Sequence changes in a minibinder against neurocan core from Paramuricea clavata

The starting design was a 69-residue minibinder that laid its last strand alongside the first strand of its target, neurocan core from Paramuricea clavata.

Target: MCYIVGNKTSHDYLTWPEAEKKCQRIGNNGHLVSIHSQSQQNFIRSLQRRRESIPMWIGLNDLGTEANYKWTDESTYNYSNWASGQPDNYFRKEDCIHLVVGTGTWNDNNCHENKYSYICKAYNGMCIYAPLFIFKILHII

Starting design: MKYLVYLYAIDIEAGKPRPVNGSDEPVVEEIPEDAFAAVSLDALIRKHGADMAVVYDEDGRYLFILARE

Structure prediction before any mutation:
């Protein structure tokens, strides 16, 4: 599994659908990251800690059916790490999930009104992406 | 122009990056722009026993992270 944490600059944040589309452009079945264990949560938290000041989108959402959370990569929703009192759907019918700054726990928020950083994953056990390809996908150059 | 590639291991139990090989400082590879297109970041990660590469430009601006599980 290969992971890319990006933004074009430290100020280039995306809505959830924009972030998912960006991750899909990586190829190799690219999506926003899915998390299935505490070990994976800790791994993803380590990537977030290099970018601690920014919330980060992950692939969990209930866009298809309210309160029915699914990963964009269609993997089984069998693990959760919700922040205390979350998910909170009080004012919204459709929510997308991000990592909370400081803890890496999960919070729901509006998919279209919020712009955050993001973590992509792709199926590639060797992470063979050339740096210029990554720059092109992330629009760094 | 050059790019700076910082190499870290990941302490899974602590959920945080750490310098590789028990060092107090992260390994840094400085790569000229004209060589950067041909660099394999995965090869650098493996060479140093790392789990992640953090890439900066020469002005210290973060560009991206590439990691493998």
């Amino acid at each position: 599994m290969c992971y890319i944490v990006g933004n074009k600059t430290s100020h280039d944040y995306l809505t959830w659908p924009e972030a998912e589309k960006k991750c899909q452009r990586i190829g190799n079945n690219g999506h926003l990251v899915s998390i299935h264990s505490q070990s994976q949560q800790n791994f993803i938290r380590s990537l977030q800690r290099r970018r601690e000041s920014i919330p980060m989108w992950i692939g969990l959402n209930d866009l298809g059916t309210e309160a029915n959370y699914k990963w964009t990569d269609e993997s089984t929703y069998n693990y959760s790490n919700w922040a205390s009192g979350q998910p909170d759907n009080y004012f919204r019918k459709e929510d997308c999930i991000h990592l909370v700054v400081g803890t890496g726990t999960w919070n729901d928020n509006n998919c279209h009104e919020n712009k955050y950083s993001y973590i992509c994953k792709a199926y590639n056990g060797m992470c063979i992406y050339a740096p210029l390809f990554i720059f092109k996908i992330l629009h760094i150059i | 122009m050059k790019y700076l590639v910082y190499l870290y291991a990941i302490d899974i139990e602590a959920g945080k990056p750490r310098p590789v090989n028990g060092s107090d400082e992260p390994v840094v590879e400085e790569i000229p722009e004209d060589a950067f297109a041909a660099v394999s970041l995965d090869a650098l990660i493996r060479k140093h026993g790392a789990d992640m590469a953090v890439v900066y430009d020469e002005d210290g601006r973060y560009l991206f992270i590439l990691a493998r599980e």

Binder I65, A67 and E69 formed backbone hydrogen bonds with target V5, Y3 and M1. Binder I10, I12 and G15 to P17 met the target helix spanning S39 to R50, while binder Y3, F36, L63 and F64 covered a hydrophobic patch around target F135. All structures and binding outcomes were computed from modelled interfaces, and none was measured. Changes always refer to the binder.

The first variant was I12P/K16V/P17Y/I65T. Originally, I12 and K16 hydrogen-bonded through their backbones to target N42 and S46, P17 lay against target S46 and R50, and I65 against target V5 and R50. Relative to the starting design, predicted affinity was sharply lowered. No reliable pose emerged, possibly because both the helix contact and the paired strand were disturbed.

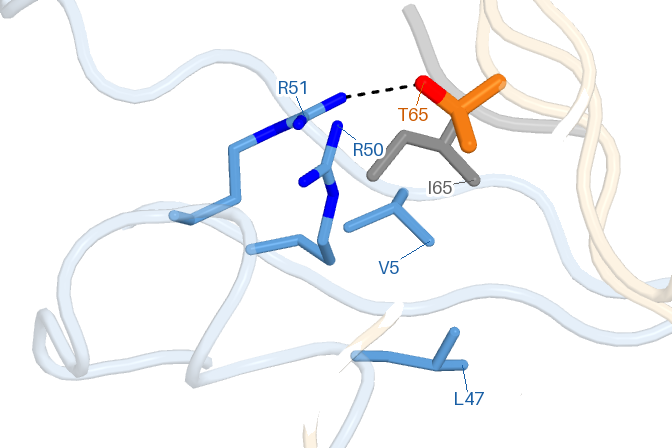
I65T beside target V5, L47, R50 and R51, with the old side chain gray, the new one orange and target residues blue. In every panel, a dashed line is a polar contact in that particular model; some don't hold up in repeat predictions, and the text doesn't count them.

In V39A/R46K/Y62F/L66R, V39 had grazed target P131, R46 had no lasting contact, Y62 hydrogen-bonded to the target V5 backbone, and L66 rested on target C2, I4 and C127. The changes appeared to impair predicted binding severely. The complex could not be modelled with confidence; plausible costs were the missing tyrosine hydroxyl and a charge at a nonpolar contact.

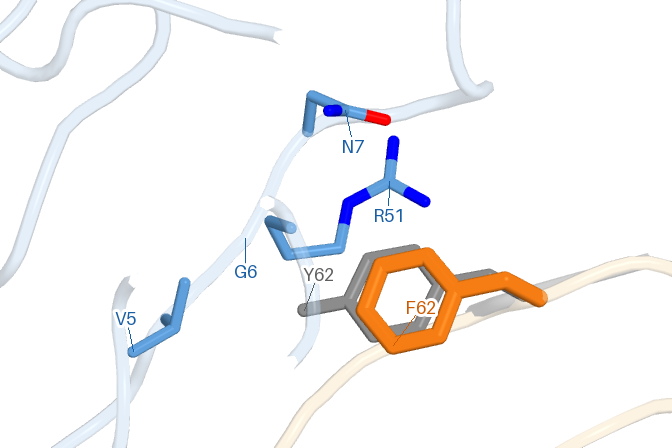
Y62F, overlaid on the earlier pose, with target V5, G6, N7 and R51.

G15S/P17R/V39A/A67L replaced G15, whose backbone bonded to target S46, and A67, which faced target L47, along with P17 and V39. Against the running best, it lost heavily on computed affinity. Its placement was uncertain, but leucine may have crowded the strand pairing, and arginine would have approached the like charge of target R50.

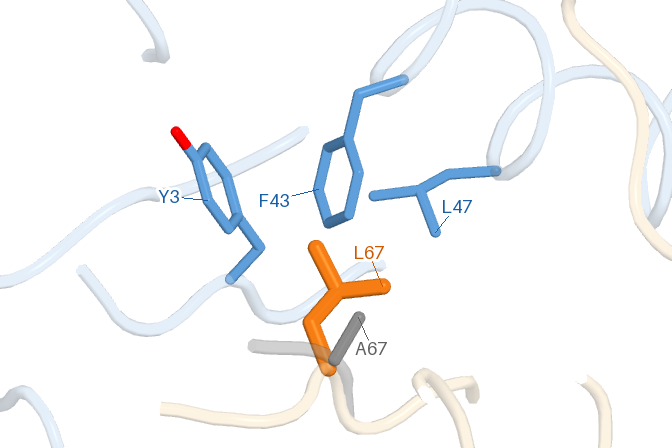
A67L, overlaid on the earlier pose, with target Y3, F43 and L47.

P17L/Y62E/F64Y/I65W altered P17, Y62 and I65, all near target R50 or R51, and F64, which contacted target I134, F135, L138 and I140. On this prediction, binding would be much weaker. No dependable pose resulted. A hydroxyl in the hydrophobic patch and a bulky tryptophan on the paired strand were both possible causes.

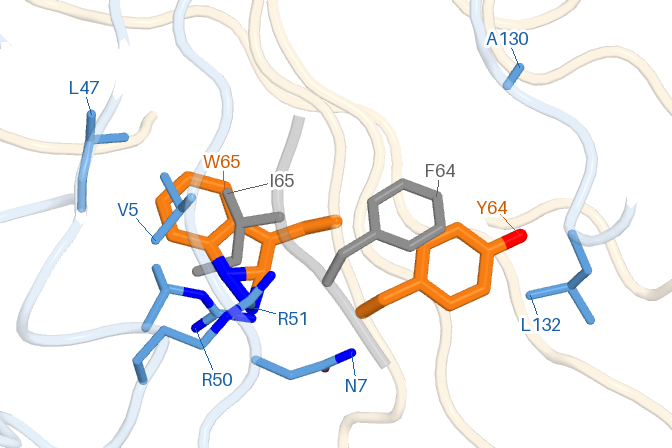
I65W and F64Y with target V5, N7, L47, R50, R51, A130 and L132.

In Y3M/I10N/V54Q/L63I, binder Y3 and L63 had rested on target F135, I10 on target F43 and S46, and V54 had brushed target R50. After these changes, the modelled binder likely bound far more loosely. M3 and I63 still met the patch and Q54 hydrogen-bonded to target R50, but N10 scarcely reached the helix, and binder I12 and G15 lost their backbone bonds. Position 10 may need a hydrophobic side chain to seat the following loop.

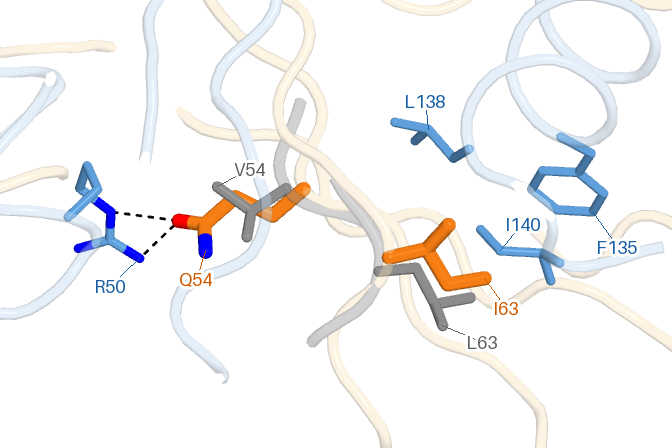
L63I and V54Q with target R50, F135, L138 and I140.

I10V/F36A/Y62G/R68K changed I10 and Y62 again, along with F36, which covered target P131 and F135, and R68, which skimmed target M1 and F43. Expected affinity fell steeply relative to the running best. No convincing pose was found, perhaps because side chains shrank at three separate contact areas.

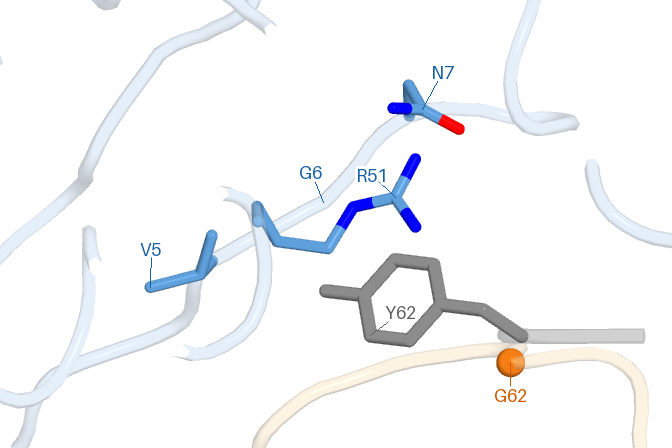
Y62G, overlaid on the earlier pose, with target V5, G6, N7 and R51.

G15A/A38G/I45M/R68K combined changes at G15, bonded to target S46, and the peripheral R68 with two at positions lacking steady contact. It appeared to improve predicted binding and became the running best. A15 kept its bond, added a backbone bond to target R49, and fitted against target N42 and R45. G38 and M45 made no steady contact, and K68 remained marginal. The added methyl group was the likeliest contributor, although it was not tested alone.

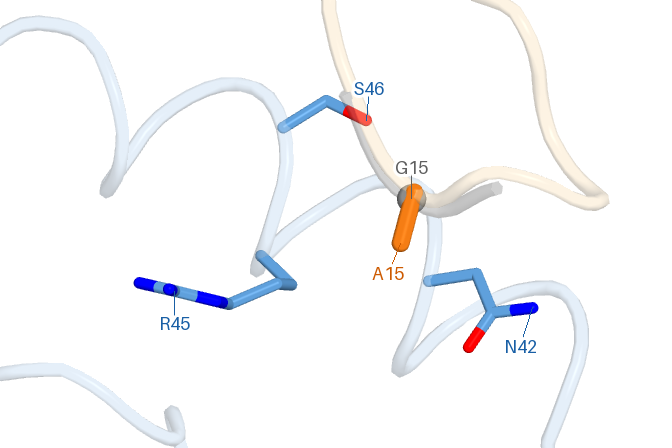
G15A with target N42, R45 and S46.

On that new background, I12D/L41M/Y56W/E69L replaced I12, which lay on target S39 and F43; L41, on target P131; and Y56 and E69, hydrogen-bonded to target R50 and Y3, respectively. The variant lost by a wide margin on modelled affinity. Its pose was unresolved, though removing two hydrogen-bonding groups and putting a charge beside target F43 could each have hurt.

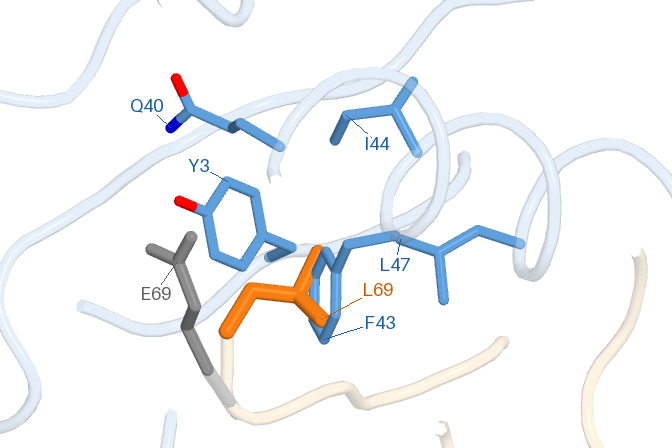
E69L, overlaid on the earlier pose, with target Y3, Q40, F43, I44 and L47.

I12P/P19G/A37D/V39P changed I12 on the target helix, the noncontacting P19, and A37 and V39 near target L132 and P131. The prediction was for much weaker binding. P12 retained the backbone bond to target N42 but not the packing, D37 made no steady contact, and binder Y3 and F36 came away from target F135. Reshaping the loop after F36 may have loosened the hydrophobic patch.

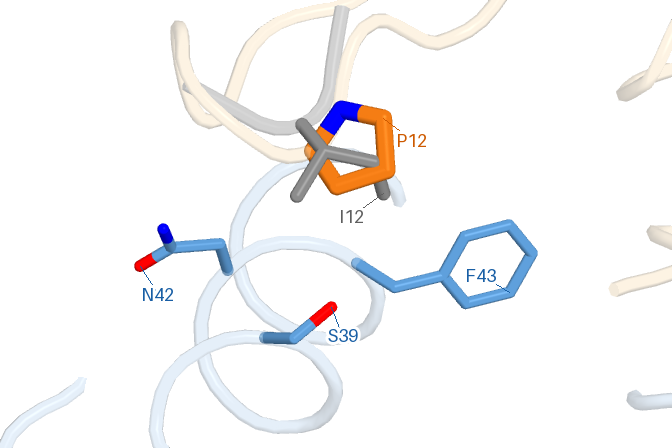
I12P with target S39, N42 and F43.

In I12V/E33V/V54E/E69Q, I12 had touched target S39, N42 and F43, E33 had no steady partner, V54 had just reached target R50, and E69 had met target Y3 and F43. The resulting binder likely bound tighter in the model and became the running best, retaining the earlier G15A/A38G/I45M/R68K. E54 formed a salt bridge with target R50. V12 kept target S39 and N42, while Q69 hydrogen-bonded to target Y3 and the M1 backbone. Binder Y3 and L63 gained target L138, and L41 shifted from target P131 to I134. The salt bridge offered an explanation, but could not be separated from the other changes.

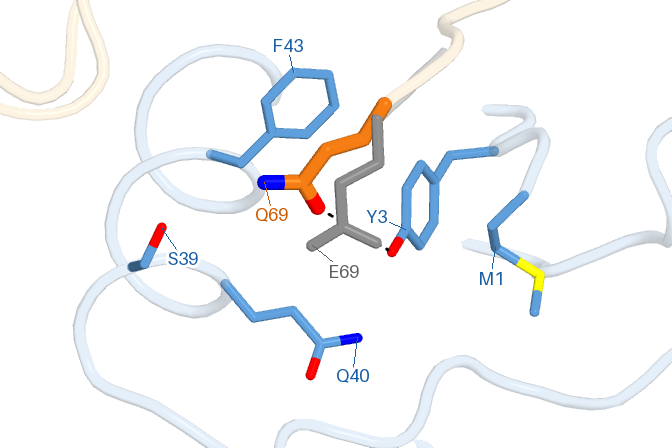
E69Q with target M1, Y3, S39, Q40 and F43.

E13N/E54A/Y62F/L66M replaced E13, at the fringe of target N42; the salt-bridging E54; Y62, bonded to the target V5 backbone; and L66, on target I4. Relative to the running best, computed affinity was greatly lowered. M66 added target C127, but A54 left target R50, F62 kept only target N7, and binder A15 lost its packing. Losing two polar anchors probably outweighed the added contact.

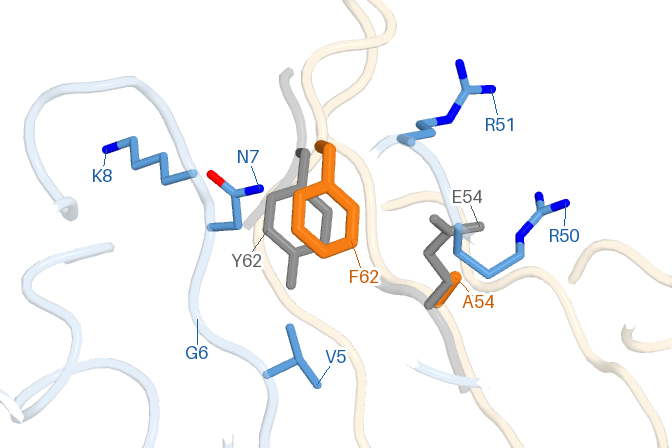
Y62F and E54A with target V5, G6, N7, K8, R50 and R51.

In Y8H/E13D/A15G/I65F, Y8 had hydrogen-bonded to target R50, E13 had grazed target N42, A15 had fitted against target N42 and R45, and I65 against target V5, R50 and R51. These changes appeared to impair modelled binding greatly. H8 touched target R50 without a hydrogen bond, and G15 kept only its backbone bonds. F65 additionally reached target L47, but binder Y3, L41 and L63 lost contacts at target I134 or L138, suggesting that the larger ring may have shifted the binder.

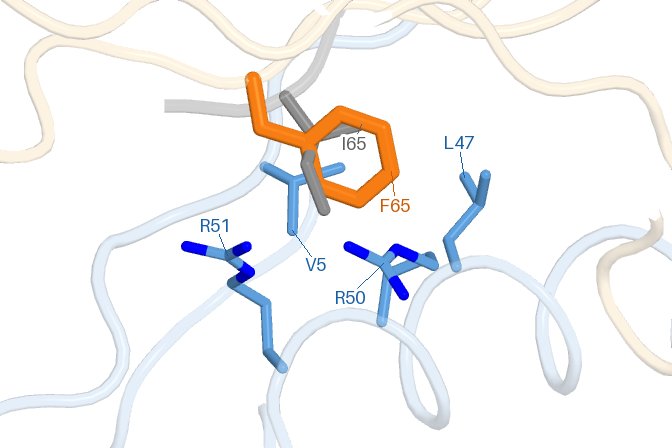
I65F with target V5, L47, R50 and R51.

V12I/A14I/A15E/E54R changed V12, A14 and A15 along the target helix, and E54 opposite target R50. Against the running best, it lost badly on predicted affinity. I12 regained target F43 and E15 formed a salt bridge with target R45, but position 15 lost its backbone bonds, binder Y8 lost its bond to target R50, and R54 sat close to target R49. Repulsion in this arginine-rich region probably contributed.

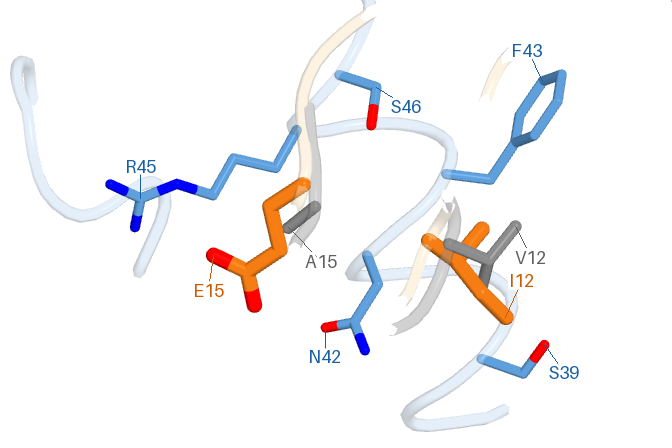
A15E and V12I with target S39, N42, F43, R45 and S46.

E13W/A15S/K16N/E54P altered the marginal E13, the salt-bridging E54, and A15 and K16, both backbone-bonded to target S46. On this prediction, binding would be far weaker. The model gave no trustworthy pose. Proline could not supply the salt bridge and may also have distorted its own strand.

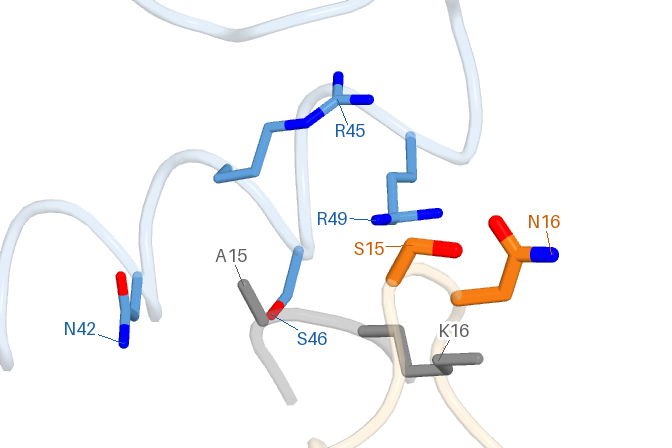
A15S and K16N, overlaid on the earlier pose, with target N42, R45, S46 and R49.

In I10K/A15D/V39P/L63P, I10 and A15 had lain against the target helix, V39 near target P131, and L63 on target L138. Afterwards, the binder was expected to bind much more loosely. No pose was well supported. Charges at two packing positions and a proline in the pairing strand were all plausible liabilities.

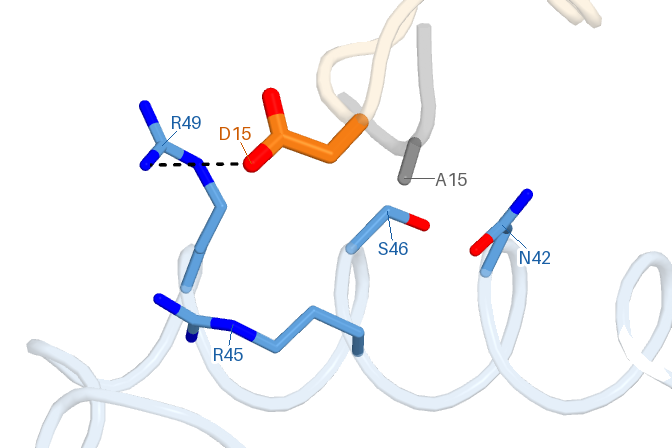
A15D with target N42, R45, S46 and R49.

V39A/Y62F/I65M/A67L changed the peripheral V39 and three residues along the paired strands: Y62 and I65, bonded to target V5, and A67, facing target F43 and L47. Predicted affinity dropped far below that of the running best. The pose was again uncertain. The missing hydroxyl and extra bulk at position 67 recurred from earlier variants, though neither was isolated.

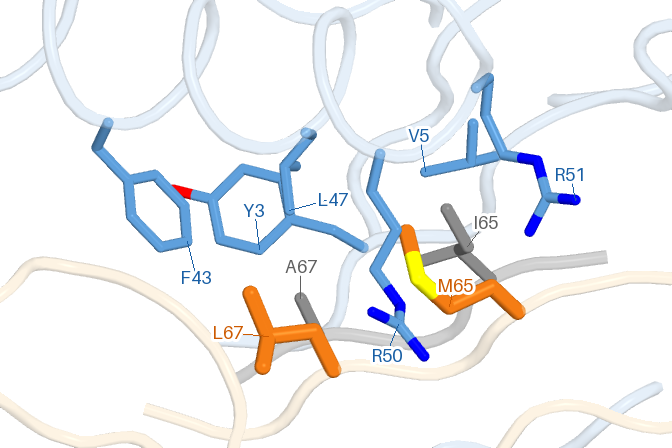
I65M and A67L with target Y3, V5, F43, L47, R50 and R51.

The best design overall carried I12V/G15A/E33V/A38G/I45M/V54E/R68K/E69Q. Its interface was modelled with confidence, and its predicted binding was far better than that of the starting design.

Final design: MKYLVYLYAIDVEAAKPRPVNGSDEPVVEEIPVDAFAGVSLDALMRKHGADMAEVYDEDGRYLFILAKQ

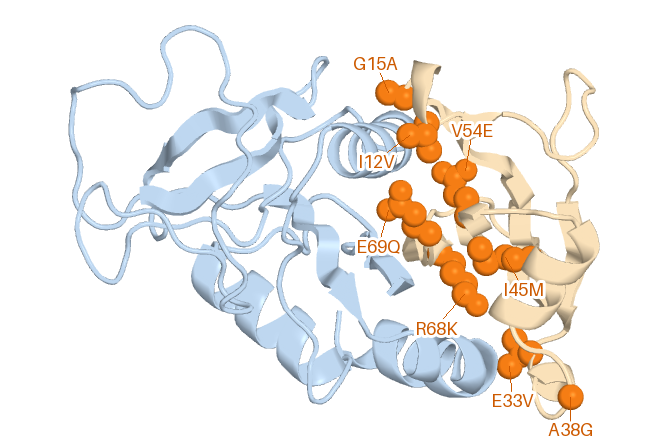
The whole final complex, with the target pale blue, the binder pale orange and side chains that differ from the start as orange spheres.

The predictions favored a binder strand paired with target M1 to V5, with isoleucine at 65, a small alanine at 67, a hydrogen-bonding glutamine at 69, and the Y62 hydroxyl reaching the target backbone. Along the target helix, they favored hydrophobic residues at binder positions 10 and 12, alanine at 15, and intact backbone bonds from 15 and 16. Target R50 was best served by binder Y8 and an acidic residue at 54, and the patch around target I134 and L138 by binder Y3, F36, L41, L63 and F64. Because changes always came in groups, these preferences remain inferences. The predictions argued against extra bulk on the paired strand, charges at hydrophobic contacts, new prolines, and added positive charge near the target's arginines.